# Nanobody changes at a helical face of SdhE

The surface this nanobody covered on SdhE, an FAD assembly factor from Legionellaceae, was mostly helical, with hydrophobic side chains set among acidic ones. All structures, and all gains or losses in binding, were computed rather than measured.

Target: MNIEERKAKIRWQSRRGMLELDVILERFLKARLNDMTTLELDVFEAVLNNPDPDLYAWLMGYESSSNKEFADCVTTIRSYNQFKSID

Starting nanobody: QVQLVESGGGSAQPGGSLRLSCAVSGSLSYMVARGWFRQAPGKQRELVARIKVFGGTTNYADSVKGRFTISRDNGWNTVYLQSNSLKPEDSAVYYCNVEKLDLRTGENYDYWGQGTQVTVSS

Predicted structure:
Amino acid sequence: MNIEERKAKIRWQSRRGMLELDVILERFLKARLNDMTTLELDVFEAVLNNPDPDLYAWLMGYESSSNKEFADCVTTIRSYNQFKSID
Amino acid sequence: QVQLVESGGGSAQPGGSLRLSCAVSGSLSYMVARGWFRQAPGKQRELVARIKVFGGTTNYADSVKGRFTISRDNGWNTVYLQSNSLKPEDSAVYYCNVEKLDLRTGENYDYWGQGTQVTVSS
């Protein structure tokens, strides 16, 4: 799969059919999809392979993944959204 | 499976420097971090330096902060440890590490090199 096909697949995988998730992920992808390395895309895709209830809890900030790499990726995704409080 | 080969170990005087290298062969798919650990005789293996693939964030043991620097090439095939201001307590076998994500379990798992000896004169 070439890189453009991979990016298209990632965009498709990021559309979860839940408004909150779709908005969060779209904002992140708009900012980062074209400049993530192959290895960064591996981590991001691995996060997307989790069930929607887990993704919802993580991306809304209700819970954190027990996997540190998933948790750090989610923190980065959230940083492109207005969830960050003032500090 | 991946294989890791460390090089650049050896002897140094206190205050000296060594540059360790670690080449990886095999698939880098789902690699999440590269790192350096060390083990002195009679002690547990301890983290020295780690660099995350996502975001490039580094983490260092307190005992080496300001003296050691982890880096990598653009393709993540080789990682380096620049070890400056060496002290006798830095003497250990240094192991490089690849940390990967297992997609089936969501757990991380490690690959280790065979180690390279660093000896700093007392």

Numbering is sequential along each chain, not by an antibody scheme. Each trial changed the running best, initially the starting nanobody.

## Trial 1: Glu99 to Asp, Asn108 to Ser

Against the running best, these CDR3 changes were computed to be negative for binding. Glu99 had sat near the target's like-charged Glu69, and Asn108 had hydrogen-bonded to target Asn67. Asp kept the charge and Ser may have been too short, but the variant could not be placed reliably.

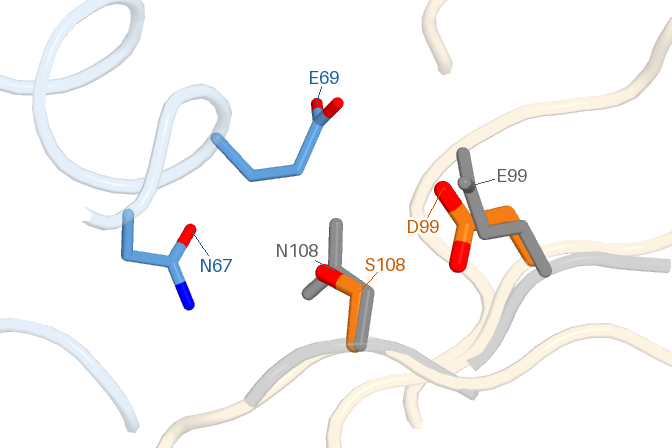
Glu99 to Asp and Asn108 to Ser near Asn67 and Glu69, with old side chains gray, new ones orange and target residues blue. The close-ups each come from a single predicted structure, whose polar contacts are dashed; the description keeps to bonds found in a majority of the models.

## Trial 2: Val32 to Ser, Phe54 to Trp

Engineered into the running best, this pair tightened predicted binding and was carried forward. In CDR1, Ser32 touched target Glu69 as Val had. In CDR2, Phe54 had rested against target Met36, Glu40, Val43, Cys73 and Thr76. Trp kept those, reached Phe28, Phe44 and Asp72, and hydrogen-bonded to Thr76. Its larger ring and NH donor plausibly suited this largely hydrophobic pocket, though neither change was tested alone.

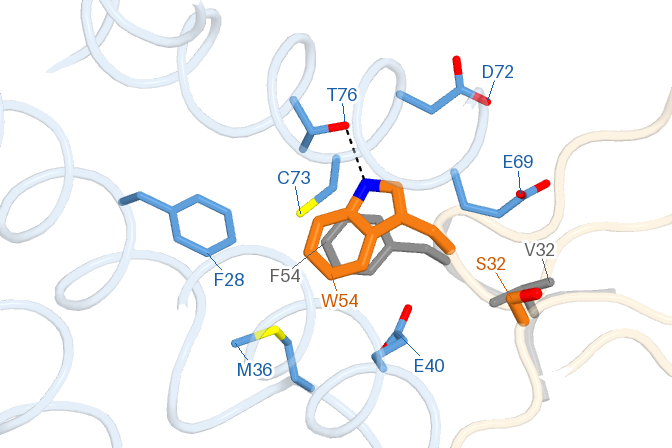
Val32 to Ser and Phe54 to Trp with target Phe28, Met36, Glu69 and Thr76.

## Trial 3: Met31 to Tyr, Trp54 to Phe

With Tyr31 and Phe54, the binder likely ranked far below the running best. Met31 in CDR1 had only grazed target Leu39 and Val43, while Phe lacked Trp's hydrogen-bond donor. No dependable pose emerged to separate their effects.

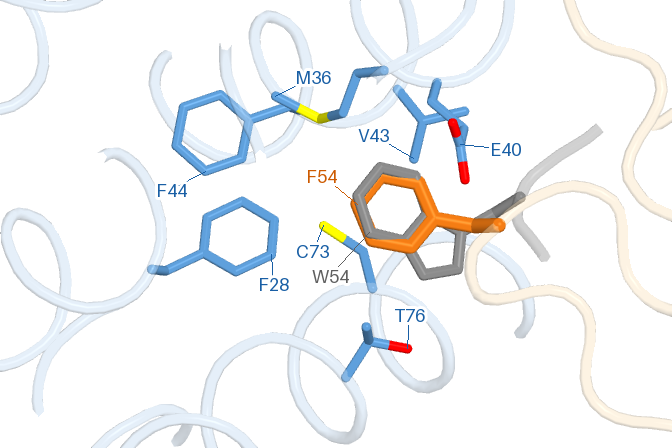
Trp54 to Phe among target Phe28, Val43 and Thr76.

## Trial 4: Trp54 to Phe, Leu103 to Arg

Predicted affinity after these changes was sharply reduced. Leu103 in CDR3 had lain against target Ala46, its backbone bonding to Asn49. Charged Arg may have suited that small nonpolar spot poorly, but the pocket ring also shrank, and the pose was uncertain.

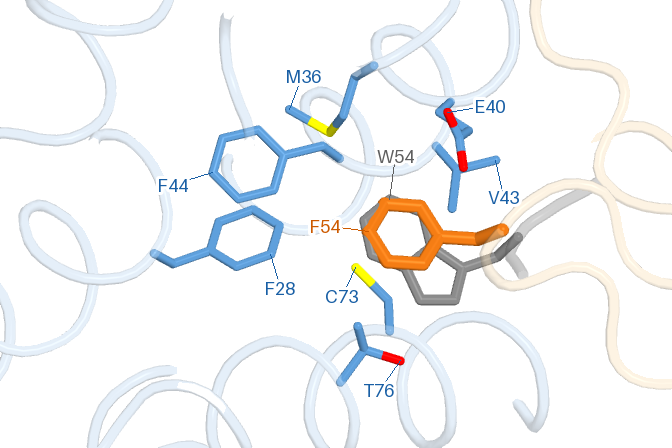
Trp54 to Phe beside target Met36, Phe44 and Cys73.

## Trial 5: Arg50 to Asp, Glu99 to Asp

With the running best as baseline, the two aspartates greatly lowered predicted affinity. Arg50 in CDR2 had formed a salt bridge with target Glu69, so Asp at both positions probably left only repulsion there. The complex could not be modelled with confidence.

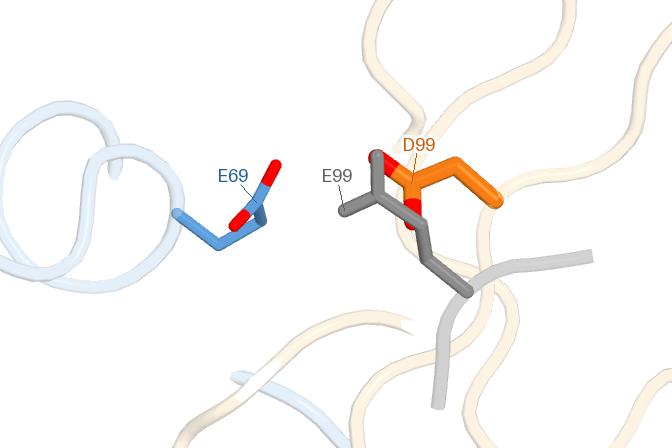
Glu99 to Asp near target Glu69.

## Trial 6: Leu28 to Tyr, Tyr30 to Asn

The takeaway for this CDR1 pair was that predicted binding deteriorated badly. Leu28 had just brushed target Leu39 and Asp42. Tyr30 had leaned on Asp42, bonded to it through the backbone, and hydrogen-bonded to Glu45. Asn perhaps could not span both acids, though no trustworthy pose showed this.

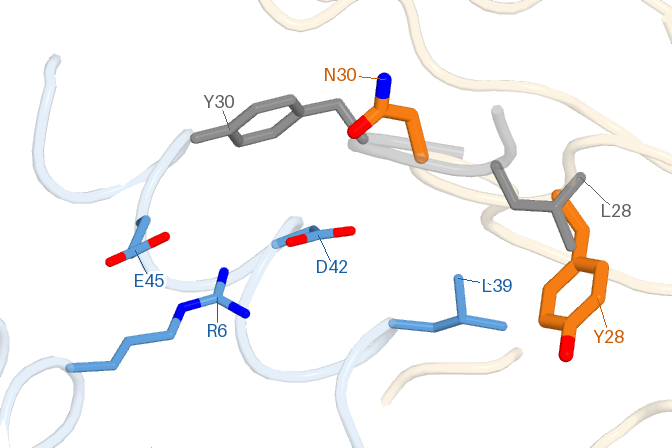
Leu28 to Tyr and Tyr30 to Asn near target Leu39, Asp42 and Glu45.

## Trial 7: Trp54 to Met, Leu101 to Ile

Compared with the running best, these changes were computed to be strongly negative. Flexible Met offered neither Trp's broad ring nor its donor. Leu101 in CDR3 had touched target Val43 and Phe70, and where Ile would sit remained unresolved.

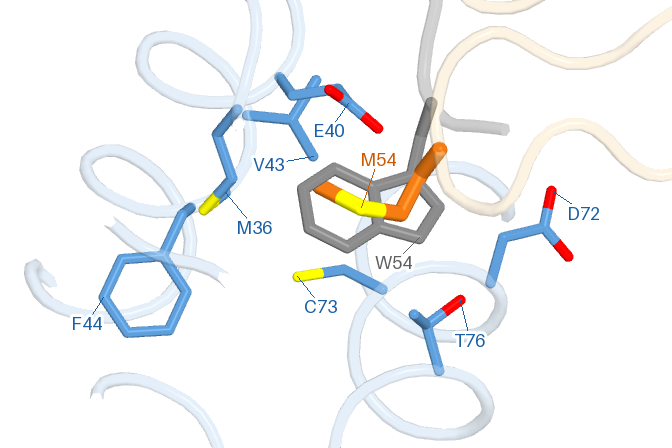
Trp54 to Met among target Met36, Val43 and Thr76.

## Trial 8: Ser32 to Asp, Trp54 to Phe

Introducing Asp32 and Phe54 loosened predicted binding greatly, leaving no credible pose. An acid replacing Ser beside target Glu69 may have added repulsion to the cost of a smaller pocket ring.

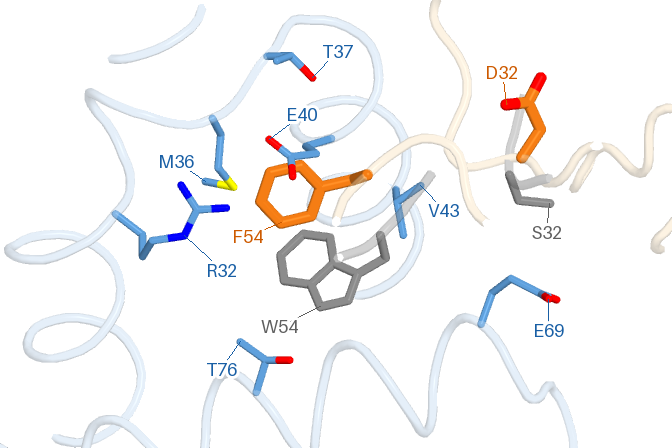
Ser32 to Asp and Trp54 to Phe, overlaid on the earlier pose, near target Val43, Glu69 and Thr76.

## Trial 9: Met31 to Ile, Trp54 to Glu

With Ile31 and Glu54, the binder likely fell far below the running best. Its placement was uncertain. Met31 had made little contact, so the likelier cause was putting an acid into a greasy pocket bordered by target Glu40 and Asp72.

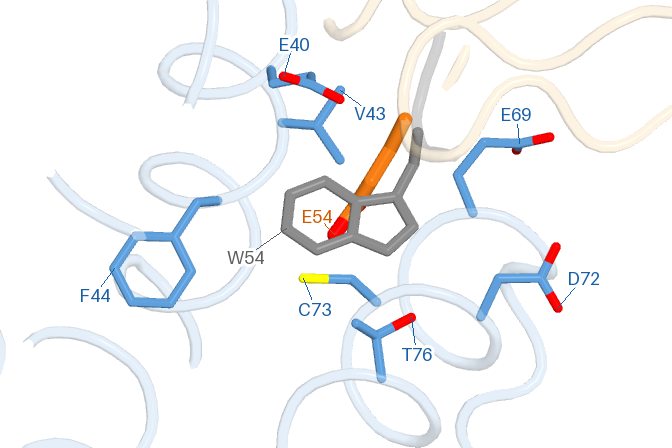
Trp54 to Glu, overlaid on the earlier pose, near target Glu40, Val43 and Asp72.

## Trial 10: Leu101 to Ile, Gly106 to Leu

Predicted affinity after these CDR3 changes was greatly improved, and both were carried forward. Ile101 kept target Phe70 and traded Val43 for Ala46. Gly106 had offered only a backbone hydrogen bond to target Asn67, which Leu gave up to nestle against Asn49, Asn50 and Phe70. Binder Tyr30 also settled against Glu45. Burying more of Phe70 plausibly helped, although credit belonged to the pair.

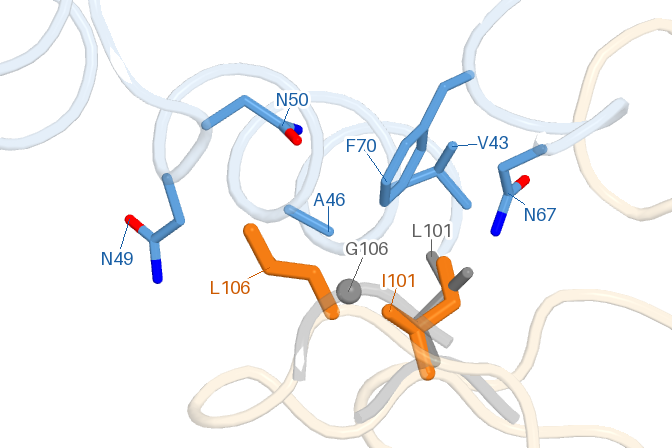
Leu101 to Ile and Gly106 to Leu with target Ala46, Asn49, Asn50 and Phe70.

## Trial 11: Met31 to Val, Asn108 to Leu

Relative to the new running best, Val31 with Leu108 lowered predicted affinity steeply. Val31 skimmed only target Val43. Leu108 replaced the hydrogen bond to target Asn67 with nonpolar contact against Asn67 and Glu69, probably a poor match for polar partners. Binder Leu106 gained a backbone bond to Asn67, while Tyr30 lost its packing against Glu45.

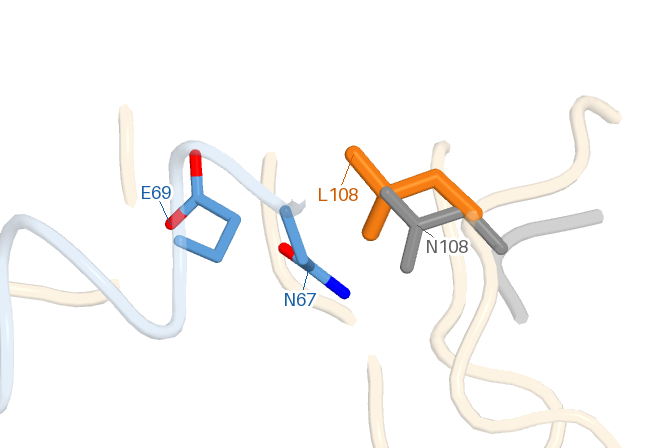
Asn108 to Leu beside target Asn67 and Glu69.

## Trial 12: Ser32 to Lys, Lys52 to Asn

Here, predicted binding deteriorated severely. Lys32 touched target Glu69 without forming a salt bridge. In CDR2, Lys52's bridge to target Asp72 gave way to Asn resting against Glu69, and binder Val53 and Leu106 lost Glu40 and Phe70, respectively. The new positive charge apparently could not replace the old one.

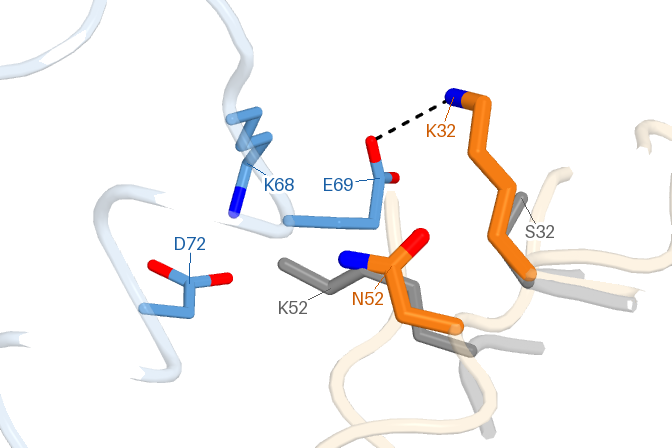
Ser32 to Lys and Lys52 to Asn near target Glu69 and Asp72.

## Trial 13: Ser29 to Tyr, Tyr30 to Ile

These CDR1 changes were computed to be far worse for binding than the running best. Ser29 had been marginal to target Asp42, whereas Ile30 lacked a hydroxyl for Glu45. That loss may have mattered, but no firm pose was found.

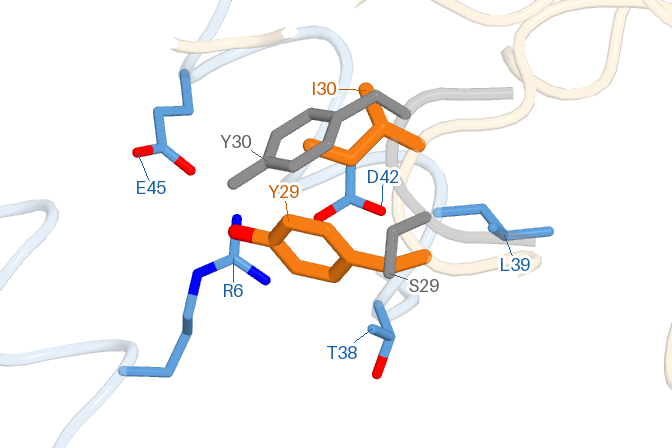
Ser29 to Tyr and Tyr30 to Ile, overlaid on the earlier pose, near target Asp42 and Glu45.

## Trial 14: Leu103 to Gly, Leu106 to Ala

Built into the running best, Gly103 and Ala106 greatly weakened predicted binding, and the pose became unreliable. Trimming both leucines presumably uncovered target Ala46, Asn49, Asn50 and Phe70.

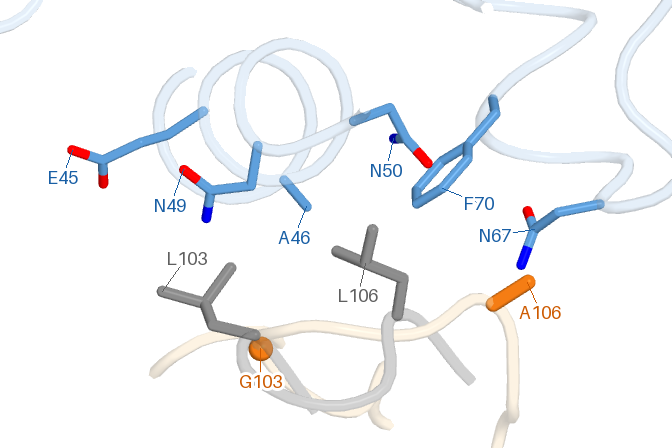
Leu103 to Gly and Leu106 to Ala near target Ala46, Asn49 and Phe70.

## Trial 15: Trp54 to Phe, Leu106 to Tyr

With Phe54 and Tyr106, the binder likely ranked well below the running best. Phe stayed in the pocket but lost target Asp72 and the Thr76 hydrogen bond. Tyr106 exchanged target Asn50 for Ala46, hydrogen-bonded to Asn49 and added a backbone bond to Asn67. Those gains seemingly could not offset the pocket losses, though Tyr may have carried its own cost.

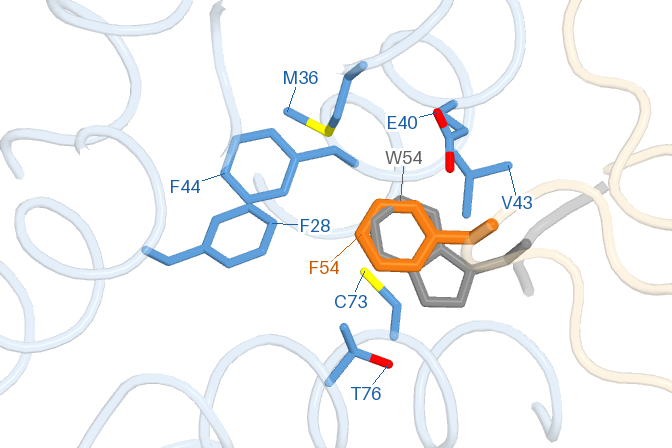
Trp54 to Phe with target Phe28, Cys73 and Thr76.

## Trial 16: Lys52 to Asn, Trp54 to Phe

Predicted affinity after this CDR2 pair was much reduced, with no convincing pose. Both original side chains had engaged target Asp72, so losing the charge and the larger ring together probably loosened the loop's hold.

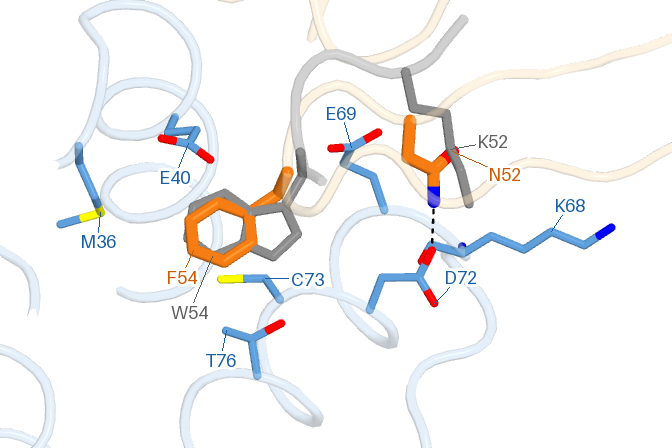
Lys52 to Asn and Trp54 to Phe near target Asp72 and Thr76.

## Trial 17: Leu28 to Ile, Tyr30 to Leu

Against the running best, Ile28 with Leu30 lowered predicted affinity drastically. The peripheral change at 28 was conservative, which cast suspicion on losing Tyr's ring and hydroxyl beside target Asp42 and Glu45. The pose was too uncertain to confirm this.

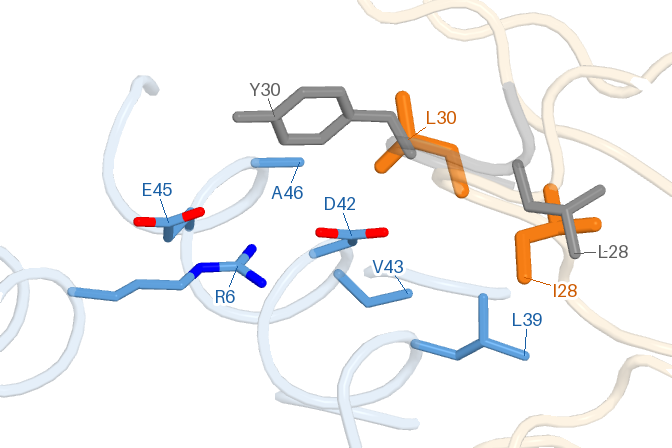
Leu28 to Ile and Tyr30 to Leu near target Asp42 and Glu45.

## What this target wants

The overall best came from trial 10 and carried Val32 to Ser, Phe54 to Trp, Leu101 to Ile and Gly106 to Leu. It had a confidently modelled interface and was predicted to bind far better than the start.

Final nanobody: QVQLVESGGGSAQPGGSLRLSCAVSGSLSYMSARGWFRQAPGKQRELVARIKVWGGTTNYADSVKGRFTISRDNGWNTVYLQSNSLKPEDSAVYYCNVEKIDLRTLENYDYWGQGTQVTVSS

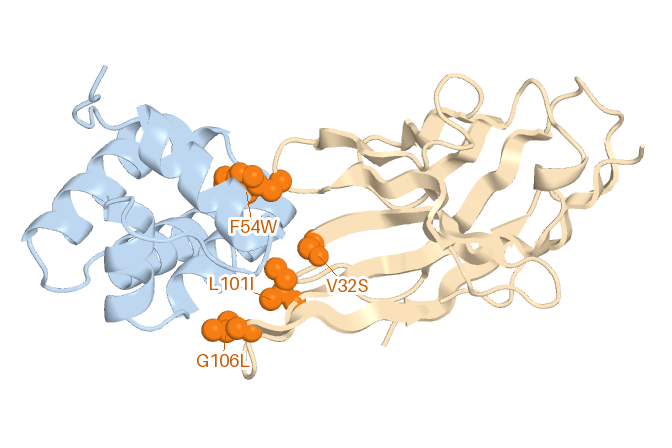
The final complex, with the target pale blue, the binder pale orange and the changed side chains as orange spheres.

The predictions favored Trp at binder position 54, filling the pocket around target Phe28, Met36, Val43 and Cys73 while bonding to Thr76. They also favored aliphatic side chains at 101, 103 and 106, covering target Ala46 and Phe70. Around these, the preferred polar pairings were binder Tyr30 with target Asp42 and Glu45, Lys52 with Asp72, and Asn108 with Asn67, plus a small, neutral Ser32 beside Glu69.

The predictions disfavored replacing Trp54 or Tyr30, trimming the CDR3 leucines, removing Lys52's charge, and adding acids near the target's own. Because all changes came in pairs, each single-position preference remained an inference.